# Changes to a minibinder for a protein adenylyltransferase

The target was a protein adenylyltransferase.

Target sequence: MRRDAALKILREHKQELEGRYGVTRLGIFGSVARDEAAEDSDVDVVVEMAPDLFGRASLKEELETILGAKVDLVRYWRRMNHYLKRRIDMEAHYV

Starting minibinder: MSEAEIKELSQLGERLLDMSGAKDSKVQDKFARILRKMIDSIYKDGKLDEKAARELRRVFRRVFPDDPDAEKYLRKIFRLLSQ

Backbone model:
């Protein structure tokens, strides 16, 4: 999936996702964000939202539907894994 | 179970996984599935799915082999499931 295509889809759905799941930031990182993704690559998605295990699981499934691809969904928070946080901080494109 | 209790379980589960530092979404997905199965069993049958409960404890012990703070979160989760 191309970076710009993924961002456009996320932008079109952002308000709905905010209302349904309490998402306050939504973006991509990893190979899709770098425009280096293979056709079958997972889409790495980052969100800010309150801690909600079931909500995050449902959000992942909805994102897979709207993007038409497998999604690795990460919740961004202050004390998350340092290595992962650094990747997101360097690579993320938010909508 | 009430909507409020389910919401609290969801928050506790997410905070527990935050403590693990787990990078692997498969572990997070498995924990969520087992916990949801336990809630569904209480809803449908009025009782705890003891097999799922044992599986949840096994996953927990693998992730947190000796972590008293994580143990407190797990105890809160089981307390809510017992109400």
């Amino acid at each position: 999936m191309r970076r710009d295509a993924a961002l456009k889809i996320l932008r079109e759905h952002k308000q709905e996702l905010e209302g349904r799941y309490g998402v306050t930031r939504l973006g991509i990182f990893g190979s899709v964000a770098r425009d280096e993704a293979a056709e079958d690559s997972d889409v790495d998605v980052v969100v800010e939202m309150a801690p909600d295990l079931f909500g995050r699981a449902s959000l992942k499934e909805e994102l897979e539907t709207i993007l038409g691809a497998k999604v690795d969904l990460v919740r961004y928070w202050r004390r998350m894994n340092h290595y992962l946080k650094r990747r997101i901080d360097m690579e993320a494109h938010y909508v | 179970m009430s909507e409020a209790e389910i919401k609290e379980l969801s928050q506790l589960g997410e905070r527990l996984l935050d403590m693990s530092g787990a990078k692997d979404s498969k572990v997070q997905d498995k924990f969520a599935r087992i916990l949801r199965k336990m809630i569904d069993s209480i809803y449908k049958d009025g009782k705890l799915d003891e097999k799922a409960a044992r599986e949840l404890r096994r996953v927990f012990r693998r992730v947190f082999p000796d972590d008293p703070d994580a143990e407190k979160y797990l105890r809160k989760i089981f307390r809510l499931l017992s109400q």

All complexes were modelled, so both structures and binding outcomes are predictions rather than measurements.

## Phe31Tyr + Ala32Met

With Phe31Tyr + Ala32Met, predicted affinity went down from the starting design, which remained the template. Both residues, in the binder's second helix, had rested against the target's Leu53. Methionine extended its reach to the target's Phe54 and Ala57, while the more polar tyrosine made no consistent contact. Either change could have been responsible.

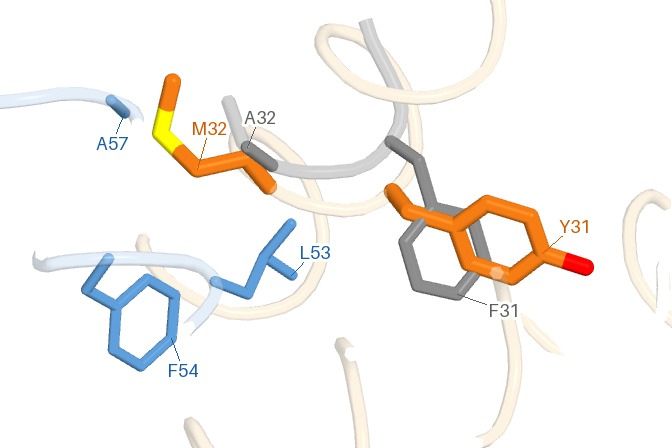
Phe31Tyr + Ala32Met beside the target's Leu53, Phe54 and Ala57, with old side chains gray, new ones orange and target residues blue. Dashes in these pictures mark polar contacts in a single prediction; some don't hold up in repeat predictions, and the text doesn't count them.

## Glu14Ser

Glu14Ser brought a decline in modelled binding. From the first helix, the glutamate had lain against the target's Pro51, Asp52, Leu53 and Arg56, forming salt bridges with Arg56 and Arg75. Serine hydrogen-bonded to the Asp52 backbone but engaged neither arginine, which probably accounted for the cost.

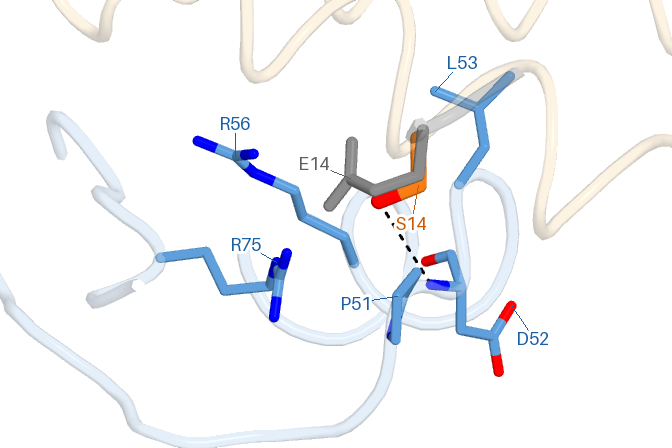
Glu14Ser with the target's Pro51, Asp52, Leu53, Arg56 and Arg75.

## Lys23Arg + Leu35Ala

For Lys23Arg + Leu35Ala, the computed result was a loss relative to the template. In the binder's loop, residue 23 moved from the target's Asn81 to Leu84. In the second helix, alanine still touched the target's Phe54, as leucine had. It offered that ring less hydrophobic surface, a plausible cost that could not be separated from the loop change.

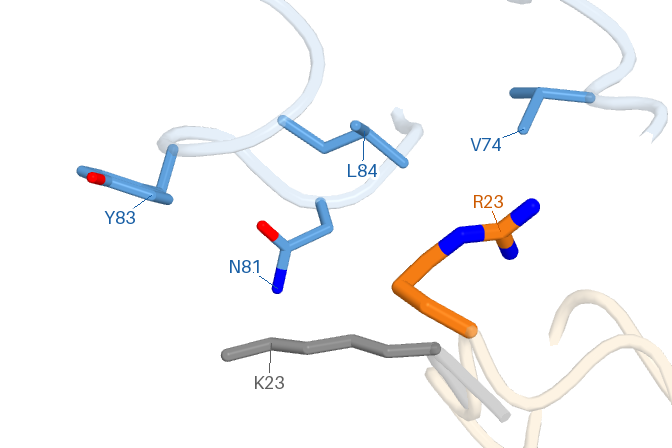
Lys23Arg near the target's Val74, Asn81, Tyr83 and Leu84.

## Gln11Arg + Met19Leu

Gln11Arg + Met19Leu sent predicted affinity up, and this design became the template. Both positions lay in the first helix. Residue 11 only grazed the target's Pro51 before and after, and residue 19 had no lasting target contact in either form. The binder's Arg15 came near the target's Arg75, hardly a favorable pairing, so the contacts left the gain unexplained.

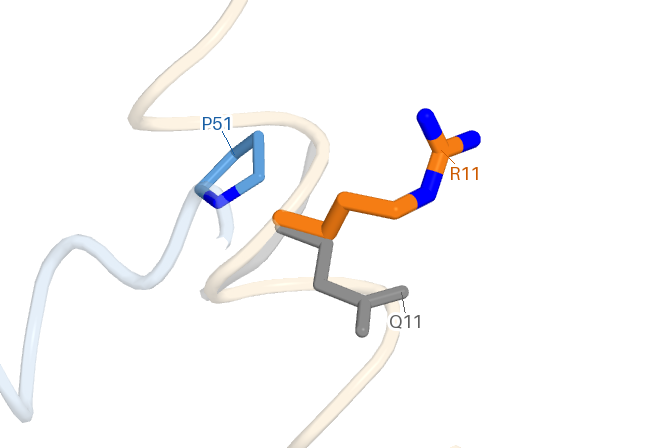
Gln11Arg beside the target's Pro51.

## Gln28Asp

Gln28Asp was a predicted improvement over the new template and was carried forward too. In that template, this second-helix glutamine only brushed the target's Arg56. Aspartate settled against the arginine and formed a salt bridge, so charge complementarity was the likely benefit. In the binder's loop, Gly21 gained a backbone hydrogen bond to the target's Asn81, while Lys23 came close to the similarly charged Arg56.

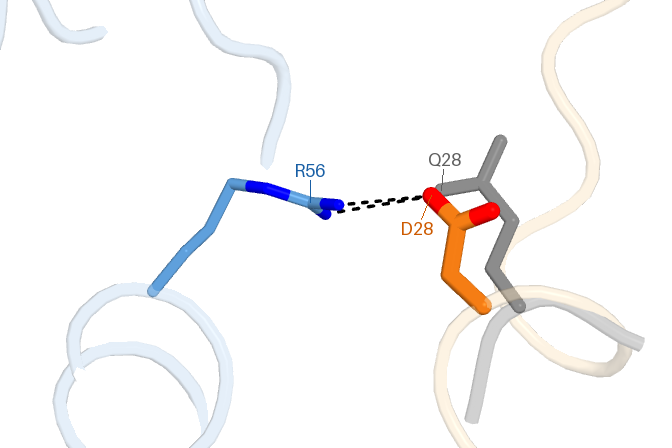
Gln28Asp with the target's Arg56.

## Glu14Asp + Asp29Glu

The model returned a loss in binding for Glu14Asp + Asp29Glu. Residue 29, in the second helix, kept its salt bridge to the target's Lys60. Asp14 still paired with the target's Arg56 and Arg75 and added a hydrogen bond to the Asp52 backbone, but no longer packed against either arginine. Preserving the charges was apparently not enough.

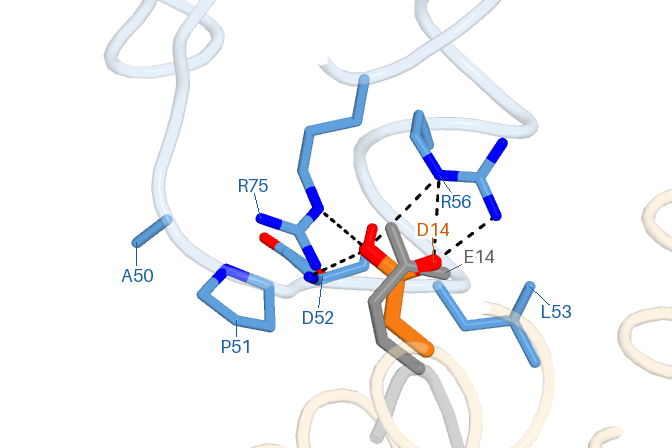
Glu14Asp with the target's Ala50 to Leu53, Arg56 and Arg75.

## Asp18Phe

Asp18Phe drove predicted affinity sharply down. This first-helix aspartate had formed a salt bridge with the target's Arg75 while touching Trp77. Phenylalanine kept only the tryptophan contact, and the binder's Glu14 and Arg15 lost their packing on Arg75 and Pro51, respectively. An aromatic neighbor for Trp77 seemed a poor exchange for the ion pair.

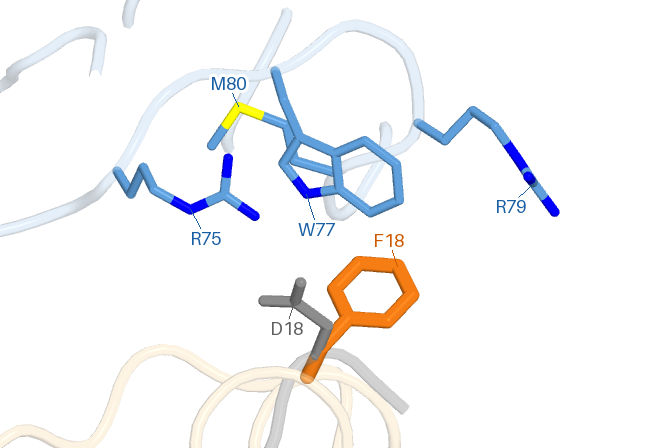
Asp18Phe near the target's Arg75, Trp77, Arg79 and Met80.

## Asp18Ile + Asp29Phe

Asp18Ile + Asp29Phe produced a steep decline in computed binding. Isoleucine touched the target's Trp77, and phenylalanine lay against Ala57 and Lys60, but the salt bridges to Arg75 and Lys60 were gone. This agreed with a need for an acid at binder position 18, though the contribution of position 29 was not isolated.

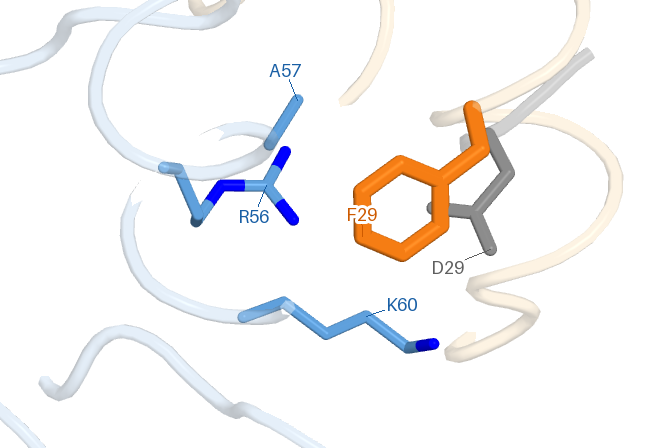
Asp29Phe beside the target's Arg56, Ala57 and Lys60.

## Glu14Met + Arg36Val

For Glu14Met + Arg36Val, the prediction was a large loss. Methionine preserved most of the glutamate's packing but could not pair with the target's Arg56 or Arg75, although the binder's Asp29 picked up Arg56. In the second helix, valine touched the target's Phe54, as arginine had. The missing charge at 14 was the more obvious suspect.

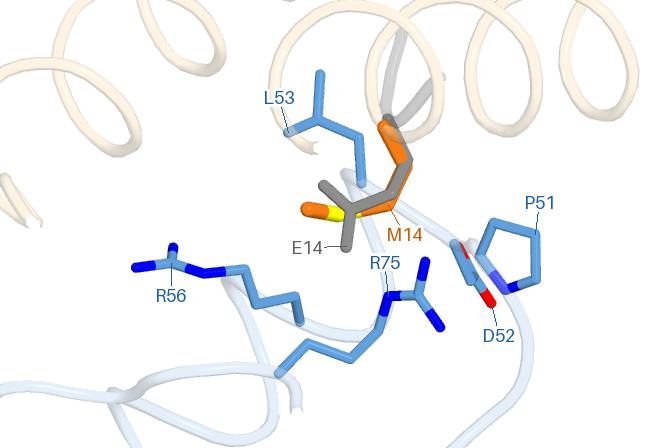
Glu14Met with the target's Pro51, Asp52, Leu53, Arg56 and Arg75.

## Asp28Thr

Modelled affinity went down with Asp28Thr. Threonine gave up the salt bridge to the target's Arg56 and made only glancing contact with it and Leu53. The binder's Gly21 also lost its hydrogen bond to Asn81. Like glutamine earlier, a neutral polar residue appeared to serve less well than an acid.

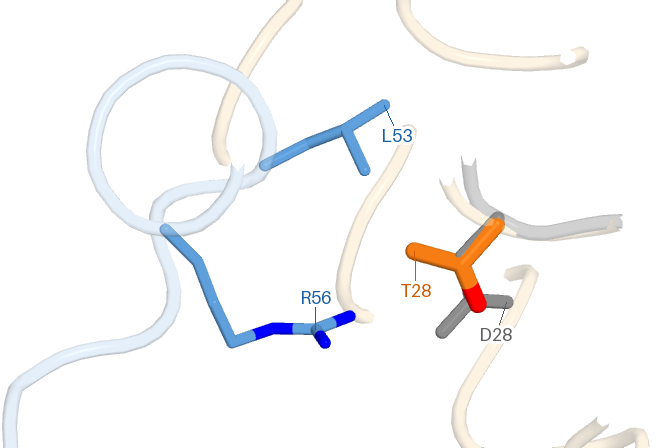
Asp28Thr beside the target's Leu53 and Arg56.

## Asp28Glu

Asp28Glu showed no real departure from the template in predicted binding, so aspartate stayed. Glutamate retained the salt bridge to the target's Arg56, though without the same packing. Together with threonine and glutamine, this suggested that charge mattered more than length at position 28.

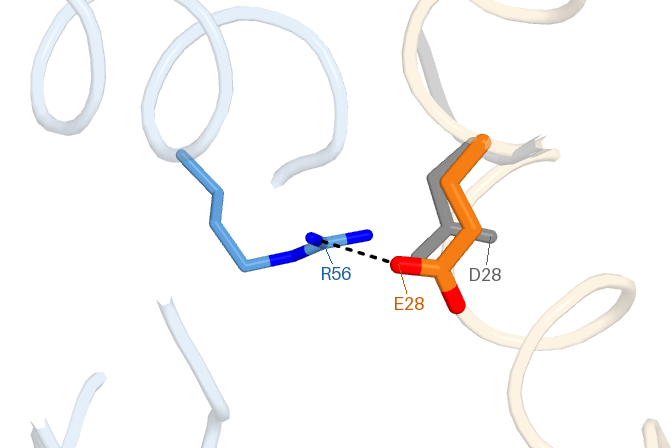
Asp28Glu with the target's Arg56.

## Glu14Ser + Phe31Met

The computed outcome for Glu14Ser + Phe31Met was a heavy loss. Serine hydrogen-bonded to the target's Arg56 and the Asp52 backbone but surrendered the glutamate's salt bridges, and a new one from the binder's Asp18 to Arg56 evidently did not compensate. Methionine lost the faint contact that Phe31 had with the target's Leu53 in this template.

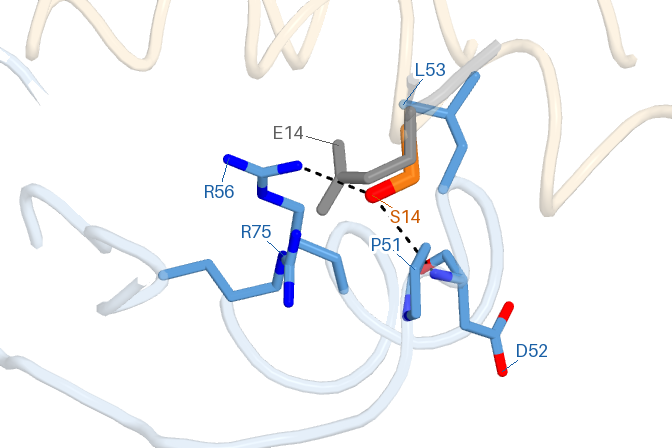
Glu14Ser among the target's Pro51, Asp52, Leu53, Arg56 and Arg75.

## Glu14Arg

With Glu14Arg, predicted affinity fell far below the template's. The complex could not be modelled reliably, leaving no new contacts to interpret. A positive side chain where glutamate had bridged the target's Arg56 and Arg75 would presumably have been repelled by both.

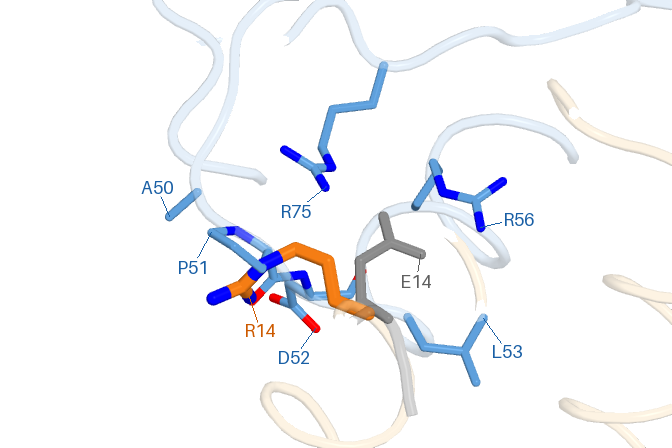
Glu14Arg, laid onto the earlier design's pose, with the target's Ala50 to Leu53, Arg56 and Arg75.

## Ile6Val + Glu14Ser

Ile6Val + Glu14Ser gave a pronounced decline in modelled binding. Valine, early in the first helix, maintained isoleucine's contact with the target's Phe54. Serine again left the target's Arg56 and Arg75 without their shared partner, and the binder's Leu17 came away from Leu53. Serine probably bore much of the cost, though the smaller valine may have added to it.

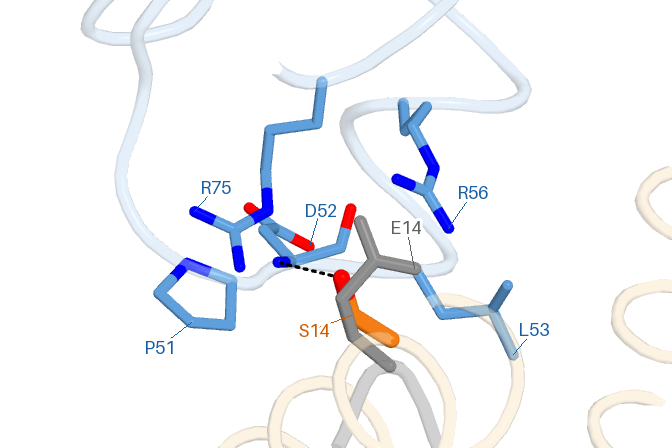
Glu14Ser beside the target's Pro51, Asp52, Leu53, Arg56 and Arg75.

## Glu14Asp

Glu14Asp alone registered a predicted loss, showing that it needed no accompanying change at 29 to do so. As before, the salt bridges to the target's Arg56 and Arg75 survived and a hydrogen bond to the Asp52 backbone appeared, while packing against the arginines vanished. Glutamate's extra methylene seemed to supply a closer fit.

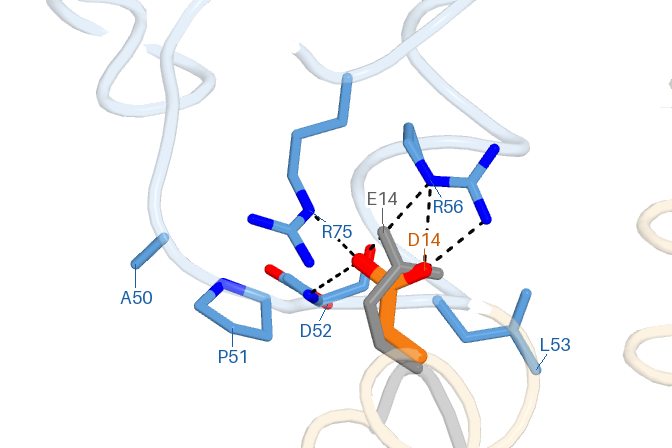
Glu14Asp near the target's Ala50 to Leu53, Arg56 and Arg75.

## Phe31Tyr + Arg36Glu

Phe31Tyr + Arg36Glu pushed computed affinity a long way down. This time tyrosine sat against the target's Leu53, more firmly than phenylalanine had, and glutamate still touched Phe54. Apart from the binder's Gly21 losing its hydrogen bond to Asn81, the contacts offered little explanation for so large a drop.

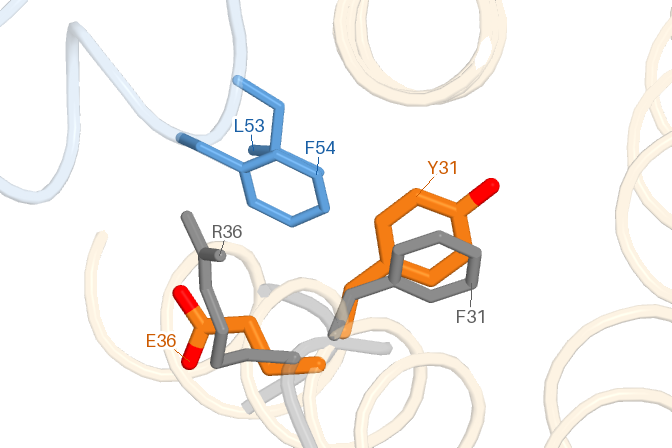
Phe31Tyr + Arg36Glu with the target's Leu53 and Phe54.

## Gly13Leu + Ala32Leu

Gly13Leu + Ala32Leu led to a major decline in predicted binding. In the first helix, leucine met the target's Leu53 and Phe54, where glycine had only skimmed Leu53. Yet Leu32 held Leu53 more loosely than alanine had, the binder's Glu14 lost its packing on Arg75, and Gly21 its hydrogen bond to Asn81. The combined bulk may have shifted the helices on the target.

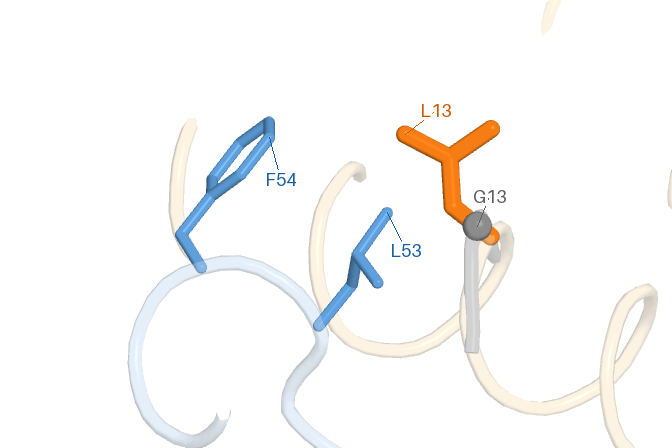
Gly13Leu beside the target's Leu53 and Phe54.

## What the predictions favored

The best design carried Gln11Arg + Met19Leu + Gln28Asp. Its predicted binding was far better than that of the starting design, and its interface was modelled with confidence.

Its sequence: MSEAEIKELSRLGERLLDLSGAKDSKVDDKFARILRKMIDSIYKDGKLDEKAARELRRVFRRVFPDDPDAEKYLRKIFRLLSQ

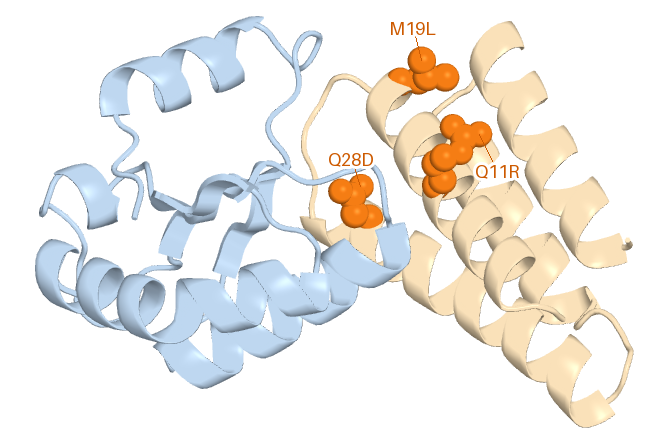
The whole final complex, with the target pale blue, the binder pale orange and side chains that differ from the start as orange spheres.

Above all, the predictions favored acids facing the target's basic residues. Binder position 14 called for glutamate, which both paired with and packed against Arg56 and Arg75. Position 18 favored aspartate over hydrophobic residues opposite Arg75, and position 28 accepted either acid opposite Arg56. The binder's Asp29 paired with Lys60, but was never changed alone.

The target's Leu53 and Phe54 formed the hydrophobic part of the site. The binder's Leu17 and Ala32 met Leu53, while Ile6, Leu35, Arg36 and Ile39 surrounded Phe54, and Ser10 hydrogen-bonded to the backbone of both. Changes around this patch came only in pairs, so the case for keeping these side chains, and for small residues at 13 and 32, was tentative. Arg11 and Leu19 helped as a pair, for no evident reason.

The clearest things to avoid, by these models, were shortening Glu14, reversing its charge, and replacing the acids at 14, 18 or 28 with neutral side chains, even ones that still touched the target.